Client: The target is enhancer of rudimentary homolog from Peromyscus, with this sequence: MSHTILLVQPHQEVRRQDLRYESVNECTEDVCKMYEEHLKRMNPNSPSITYDISQLFDFIDDLADPSCLVDRADTQTYQRYNKDWIKEKIYVLLPRQAQKAGK

The starting binder is this nanobody: QVQLQESGGGLVQPGGSLRLSCAASGRIFRYDEMSWFRQAPGKEREFVAVALWFLNKTFYADSVQGRFTVSRDDAKNTVYLQMNSLKPEDTAVYYCAIIRLIIYRGEYVYWGQGTQVTVSA

Folding the sequences together gives this model.
Amino acid sequence: MSHTILLVQPHQEVRRQDLRYESVNECTEDVCKMYEEHLKRMNPNSPSITYDISQLFDFIDDLADPSCLVDRADTQTYQRYNKDWIKEKIYVLLPRQAQKAGK
Amino acid sequence: QVQLQESGGGLVQPGGSLRLSCAASGRIFRYDEMSWFRQAPGKEREFVAVALWFLNKTFYADSVQGRFTVSRDDAKNTVYLQMNSLKPEDTAVYYCAIIRLIIYRGEYVYWGQGTQVTVSA
């Protein structure tokens, strides 16, 4: 059923969960939203959230061993990926200026 | 706040080589991208090269591919540009830049003061 399953403990206060998504992109977006919700809790009076990628990646590093299971269409099994893979997927999805390298 | 200081520019003959250095100070983040841009007289500033720490990759503008090599020394917060087989077209002010990716805003770019490179007979 689910294409992508994130195994994660989002906070010390929350039990380990398996969060289910229809795509890798949906999963990586939700990882970013977890950090954004953390920022909103820490700074509830701020009307907007911006942050650099180093802050997000440090947050991901502090999660207790997150991993992502991605459906393999050819075998009806899941391929497991670690937090470094999750960071890479976020990194490549970010919009880039036309003058930067990006081949 | 990030401050950048380039050095190593100068006058060189066509076919020659030059090595630029850029020392960065202030708050440097691990995932910041260290890059080089240049601006020739009467032209817009253009991308030259970037060194990505996280992906351990380098990328170059087509006009310098195979002649220039970018590298970084993260312990010293320093990026280098080795320029070989220099041509008169490479004459420009070369700028070091730190590119910081900001979610929902794109990029912040911190610029150095620039160093002049002149390639002429």

Which part of the target are we looking at?

Consultant: A largely helical surface, taking in target residues E29 to E36, I49 to D58 and D84 to G102, with both charged and hydrophobic side chains. Numbering is sequential along each chain, with no antibody scheme. Every structure and binding effect here is a computed estimate, and nothing is measured. Each variant is compared with the parent, the best design so far. The first parent has no reliable predicted pose.

Client: How does L101E+I103L, in the binder's CDR3, affect the favourability of binding?

Consultant: It is predicted to go down. One swap puts a charge in place of a hydrophobic side chain, and the other shifts a branch point. Neither parent nor variant docks convincingly, so contacts can't explain it.

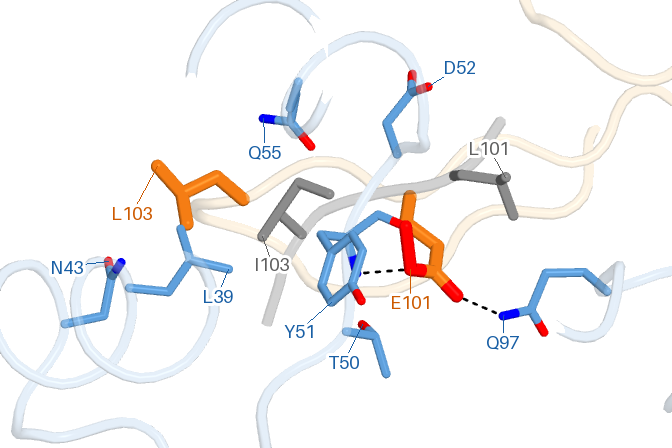
L101E+I103L near target T50, Y51 and D52, with the old binder laid onto the new pose; old side chains are gray, new ones orange and target residues blue. Throughout, dashed lines are the polar contacts of just the one model drawn; the text goes by what most predictions agree on, which may be fewer bonds.

Client: Summarise the binding consequence of Y31R+I99Y.

Consultant: Essentially unaltered predicted binding. CDR1 trades a ring for a positive charge and CDR3 gains a ring, but the pose stays uncertain. We keep the parent.

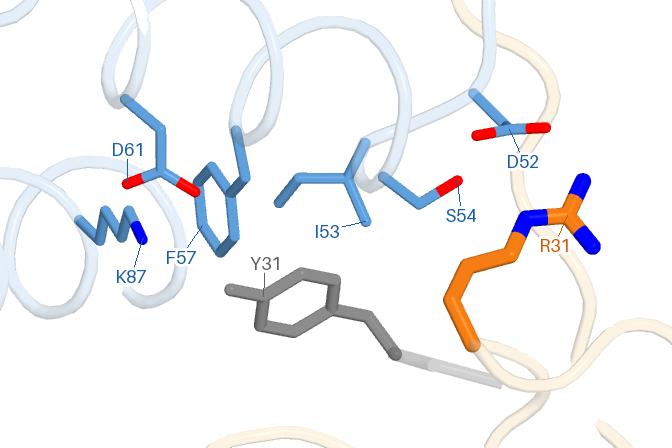
Y31R beside target S54, F57 and D61.

Client: With Y31H alone, does the binder hold on any differently?

Consultant: Yes, it is predicted to lose some hold. Histidine is a smaller ring for CDR1, but without a dependable pose I can't say why that matters.

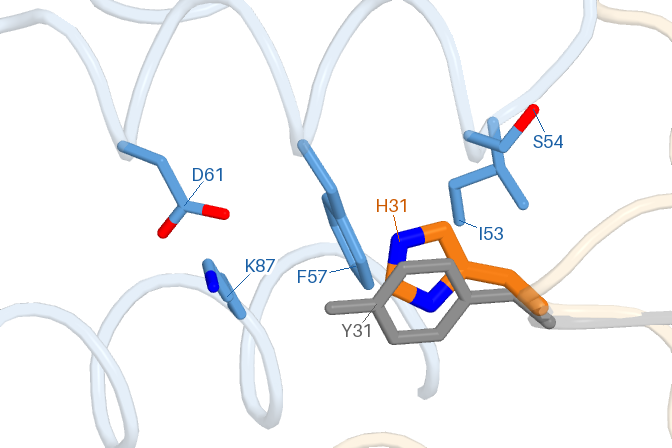
Y31H beside target I53, S54 and F57.

Client: Should L52F+I99R go into the affinity-maturation round?

Consultant: No, it seems to undermine predicted binding. An aromatic ring in CDR2 and a charge in CDR3 leave the placement unresolved.

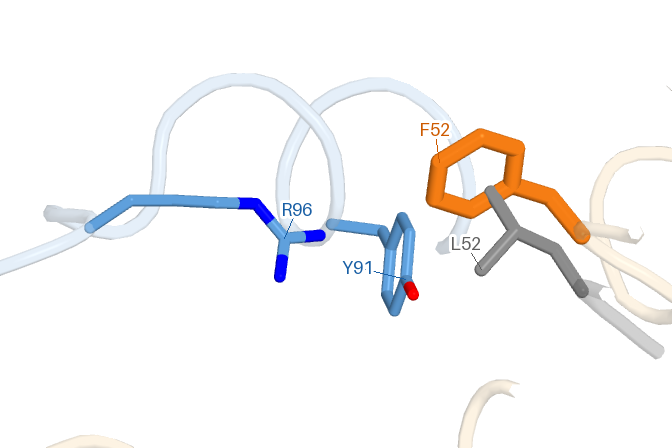
L52F near target Y91 and R96.

Client: With Y31P+L101V, is the complex more or less stable?

Consultant: Less stable, as modelled. Proline restricts the CDR1 backbone and valine shortens a CDR3 side chain, but there are no trustworthy contacts to tie either to the loss.

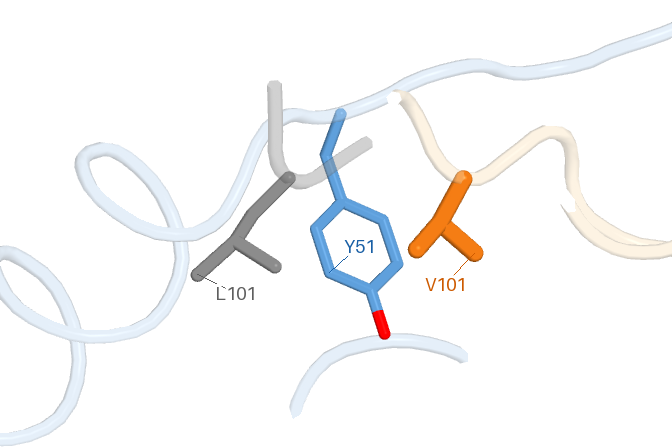
L101V near target Y51, with the old binder laid onto the new pose.

Client: Will Y31W+E33T+I102L let the binder engage more strongly?

Consultant: No, less strongly, by the prediction. CDR1 gains bulk and loses an acid, while CDR3 gets a differently branched side chain. The docking remains too uncertain to interpret.

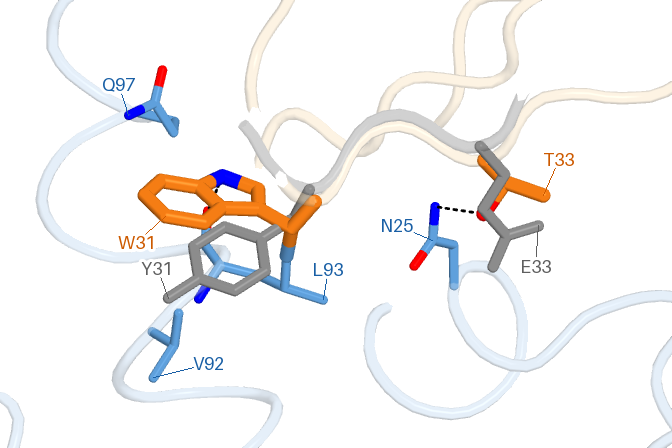
Y31W+E33T with target N25, V92, L93 and Q97, the old binder laid onto the new pose.

Client: What does E33D+F54H do to the favourability of binding?

Consultant: The prediction goes down. The CDR1 acid gets shorter and a CDR2 ring more polar, again with no settled pose to show the cause.

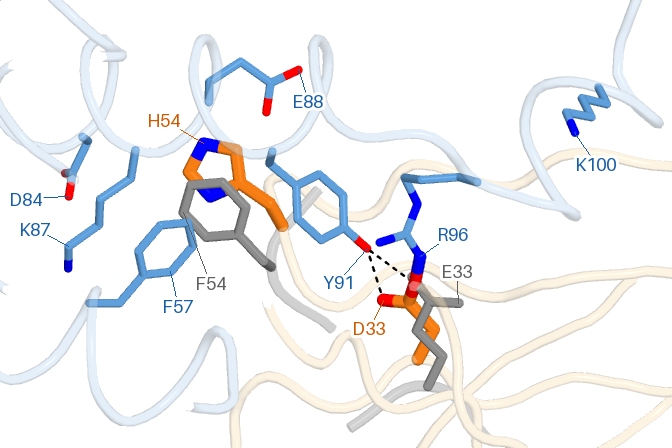
E33D+F54H near target F57, E88, Y91 and R96.

Client: And the binding consequence of L52R+W53R+Y104R?

Consultant: Greatly enhanced predicted binding, and a well-defined pose appears. In CDR3, binder R104 forms salt bridges with target E29 and E36, acids whose charge a tyrosine cannot balance. In CDR2, binder R52 lies against target Y91, though close to the like charge of target R96. Binder R53 has no consistent partner. I infer that R104 matters most, but the swaps arrive together, so none is isolated. All three go into the new parent.

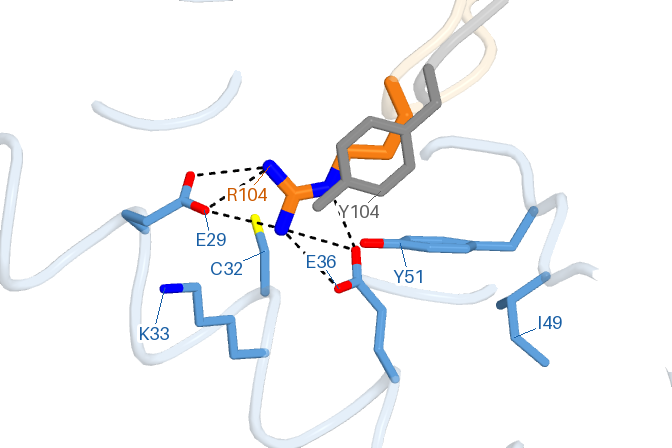
Y104R among target E29, C32, K33 and E36.

Client: If we put Y31H into this parent, does it hold on differently?

Consultant: Yes, it is predicted to hold on better. Like the tyrosine, binder H31 rests against target S54 and F57 and hydrogen-bonds to S54 through its backbone, so the local contacts don't explain the gain. Elsewhere, binder F54 picks up target D84 and binder R104 settles against target E36. Meanwhile binder E33 loses target Y91, binder I103 loses target L94, and binder D32 nears the similarly charged target D52.

The same swap hurts the starting design, so its value evidently depends on the background. H31 is carried forward.

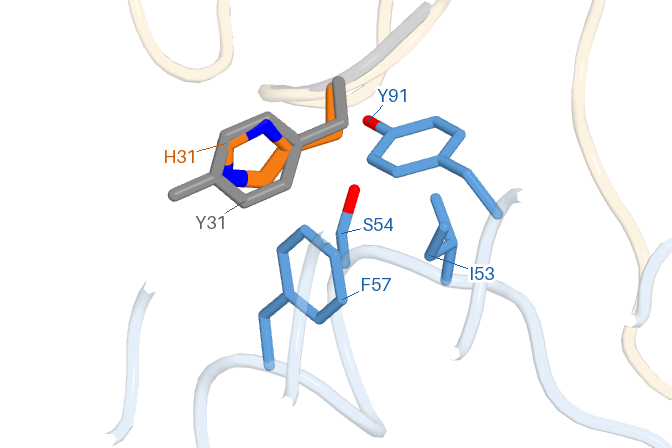
Y31H beside target I53, S54, F57 and Y91.

Client: Is F59L+I103K one for affinity maturation?

Consultant: No, it is predicted to undermine binding badly. Binder position 59, in CDR2, has no lasting target contact either way. Binder I103 sits against target Y51, I53 and L56. Lysine keeps the backbone hydrogen bond and packing with Y51, but leaves I53 and L56 for target C32 and L94. Binder R105 also loses its hydrogen bond to target T50. A charge in this hydrophobic patch is the likely cost, although F59L could contribute.

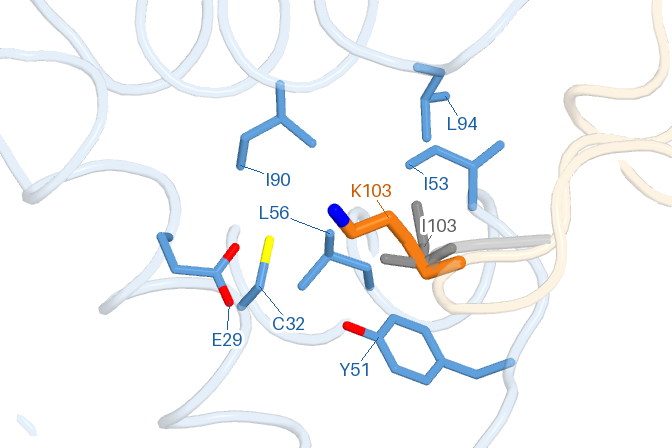
I103K among target C32, Y51, I53, L56 and L94.

Client: Does F54W+L101M+R104Y make the complex more or less stable?

Consultant: Far less stable in the prediction, with no reliable pose left. In the parent, binder F54 nestles among target F57, D84, K87, E88 and Y91. Binder L101 contacts target I53, Y91, L94 and R96, and binder R104 pairs with target E29 and E36. A larger ring, a more flexible chain and a lost charge could each disturb these anchors, and I can't separate them.

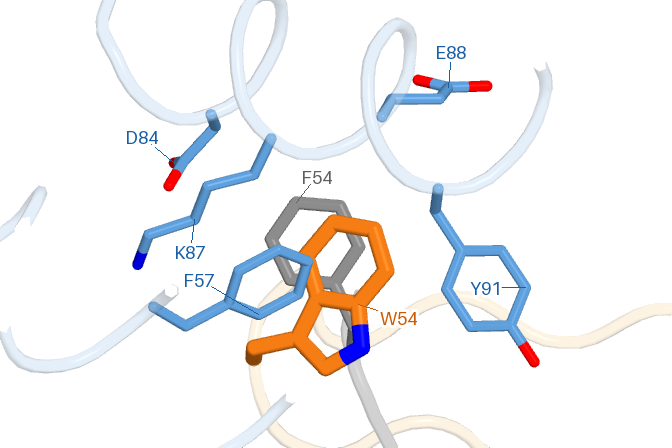
F54W among target F57, D84, K87, E88 and Y91.

Client: Will F29I+L101V give stronger engagement?

Consultant: No, it is expected to be much weaker. In CDR1, binder I29 touches target D52 as the phenylalanine does. Binder V101 keeps the backbone hydrogen bond to target I53 and still contacts I53 and L94, but no longer reaches Y91 or R96. Binder L55 also loses its packing on target E88, and binder E107 on target R96. Valine is plausibly too short here, though F29I may share the blame.

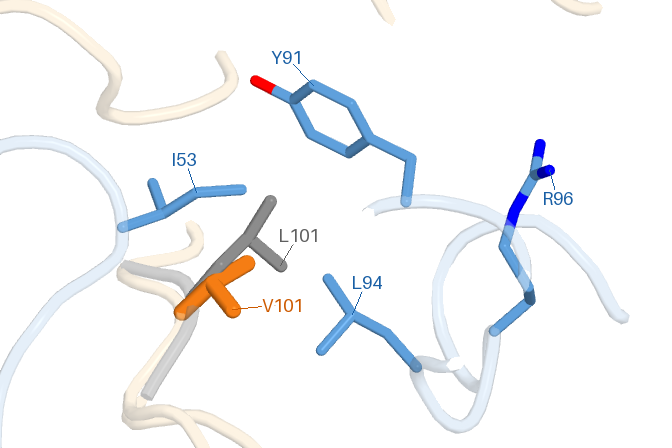
L101V beside target I53, Y91, L94 and R96.

Client: How does R30H+R104V change the favourability of binding?

Consultant: It drops sharply in the prediction, and the pose becomes uncertain. Binder R30, in CDR1, only grazes target S54 and D58 in the parent, whereas R104 makes the salt bridges to target E29 and E36. Valine has neither the reach nor the charge for those, so it is my main suspect.

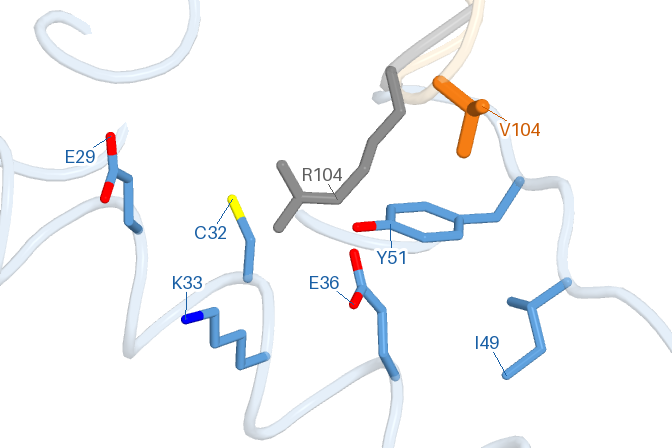
R104V near target E29, C32, K33 and E36.

Client: Summarise what G106T does for binding.

Consultant: Predicted binding is about the same. The CDR3 glycine just brushes target P95, and threonine adds a light touch on target Q97. Binder E33 regains target Y91 and binder F47 meets target G102, while binder R104 loses its packing against target E36. There seems to be room for a small side chain, but the parent stays.

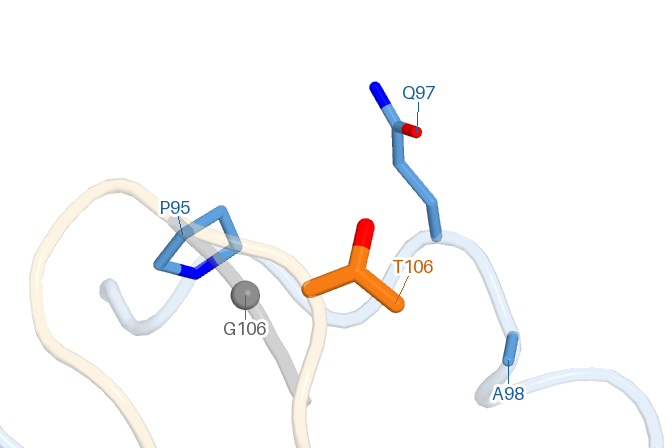
G106T near target P95, Q97 and A98.

Client: With H31W+L101I+R104Y, does the binder's hold change?

Consultant: Yes, it is predicted to lose much of it. Binder W31 and I101 keep the same target partners as the residues they replace. Binder Y104, however, gives up the salt bridges and only skims target C32 and Y51. Binder E107 also loses its hydrogen bond to the backbone of target Q97. The missing charge is the clearest explanation, though retained contacts don't prove the other swaps harmless.

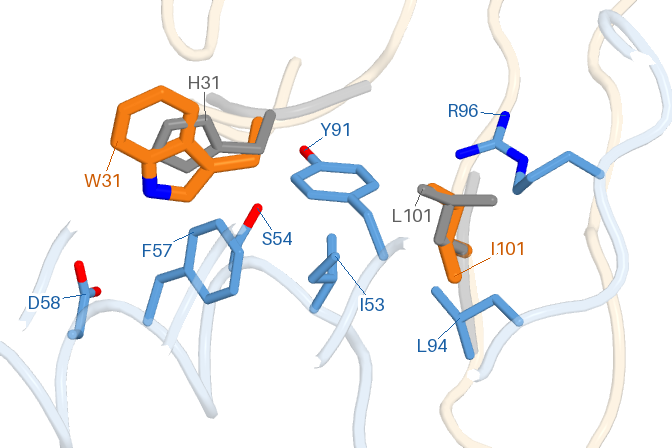
H31W+L101I beside target I53, S54, F57, Y91, L94 and R96.

Client: Should R30S+R104Y+G106R go into affinity maturation?

Consultant: No, predicted binding suffers heavily. Binder position 30 stays marginal, with serine grazing target S54, and binder R106 gains packing against target Q97. Binder Y104 rests on target C32 without the salt bridges, and binder R105 loses its hydrogen bond to target T50. A positive charge two positions along apparently cannot stand in for one next to target E29 and E36.

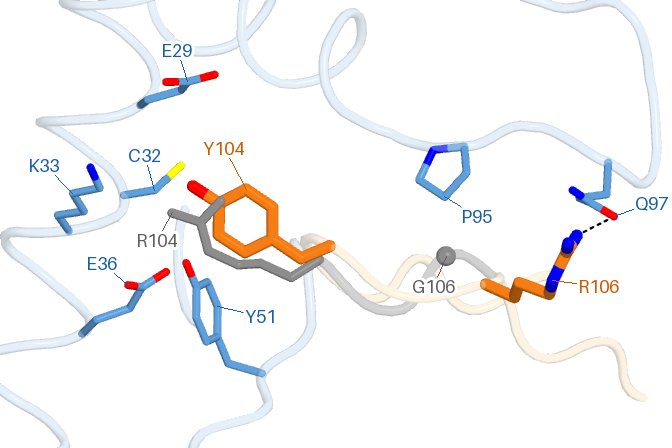
R104Y+G106R near target E29, C32, E36, P95 and Q97.

Client: With F29S+G106T, is the complex more or less stable?

Consultant: More stable, as modelled. Binder F29 only leans on target D52, whereas serine hydrogen-bonds to it, and a hydroxyl is a natural partner for an acid. Binder T106 now packs against target Q97, and binder R30 gains a backbone hydrogen bond to target S54. Binder E33 regains target Y91, while binder F54 loses target D84. Since G106T alone changes little on this parent, F29S probably drives the gain, though it may need the threonine. Both are carried forward.

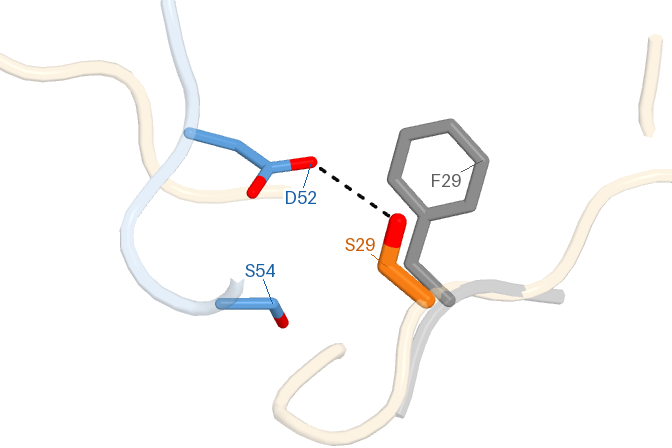
F29S beside target D52 and S54.

Client: Which design comes out best overall?

Consultant: That one. It carries F29S+Y31H+L52R+W53R+Y104R+G106T, has a confident modelled interface and is predicted to bind far better than the start. Its sequence is: QVQLQESGGGLVQPGGSLRLSCAASGRISRHDEMSWFRQAPGKEREFVAVARRFLNKTFYADSVQGRFTVSRDDAKNTVYLQMNSLKPEDTAVYYCAIIRLIIRRTEYVYWGQGTQVTVSA

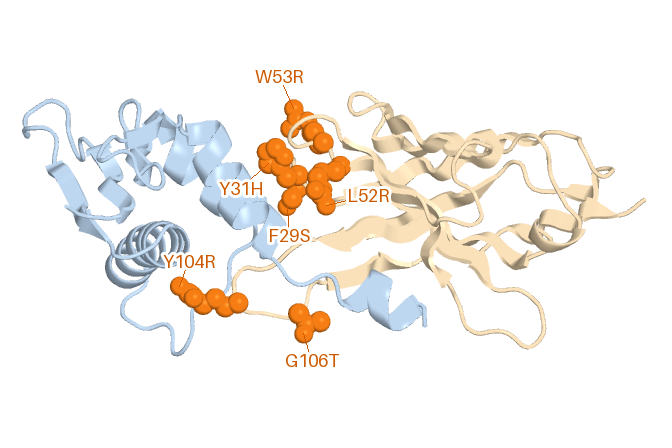
The whole final complex, with the target pale blue, the binder pale orange and side chains that differ from the start as orange spheres.

Client: So what does this target want from a binder?

Consultant: The predictions favour a hydrophobic centre with matched polar groups around it. Binder L101 and I103 pair their backbones with target I53 and Y51, and their side chains cover target Y51, I53, L56, Y91 and L94. Binder F54 adds an aromatic ring against target F57 and Y91.

Around that centre, they favour arginine at binder 104 for target E29 and E36, a small hydrogen-bond donor at binder 29 for target D52, and histidine at binder 31 against target S54 and F57. The final model also pairs binder E33 with target R96 and binder K57 with target E88. Binder E107 and the framework's F37 and F47 hold the target's R96 to Q99 stretch. These supporting contacts are not tested individually.

Above all, the predictions argue against losing the arginine at binder 104, since every variant that replaces it fares far worse. They also disfavour shortening binder L101 and putting a charge at binder 103. Each of those warnings rests on combined swaps, so the blame is inferred.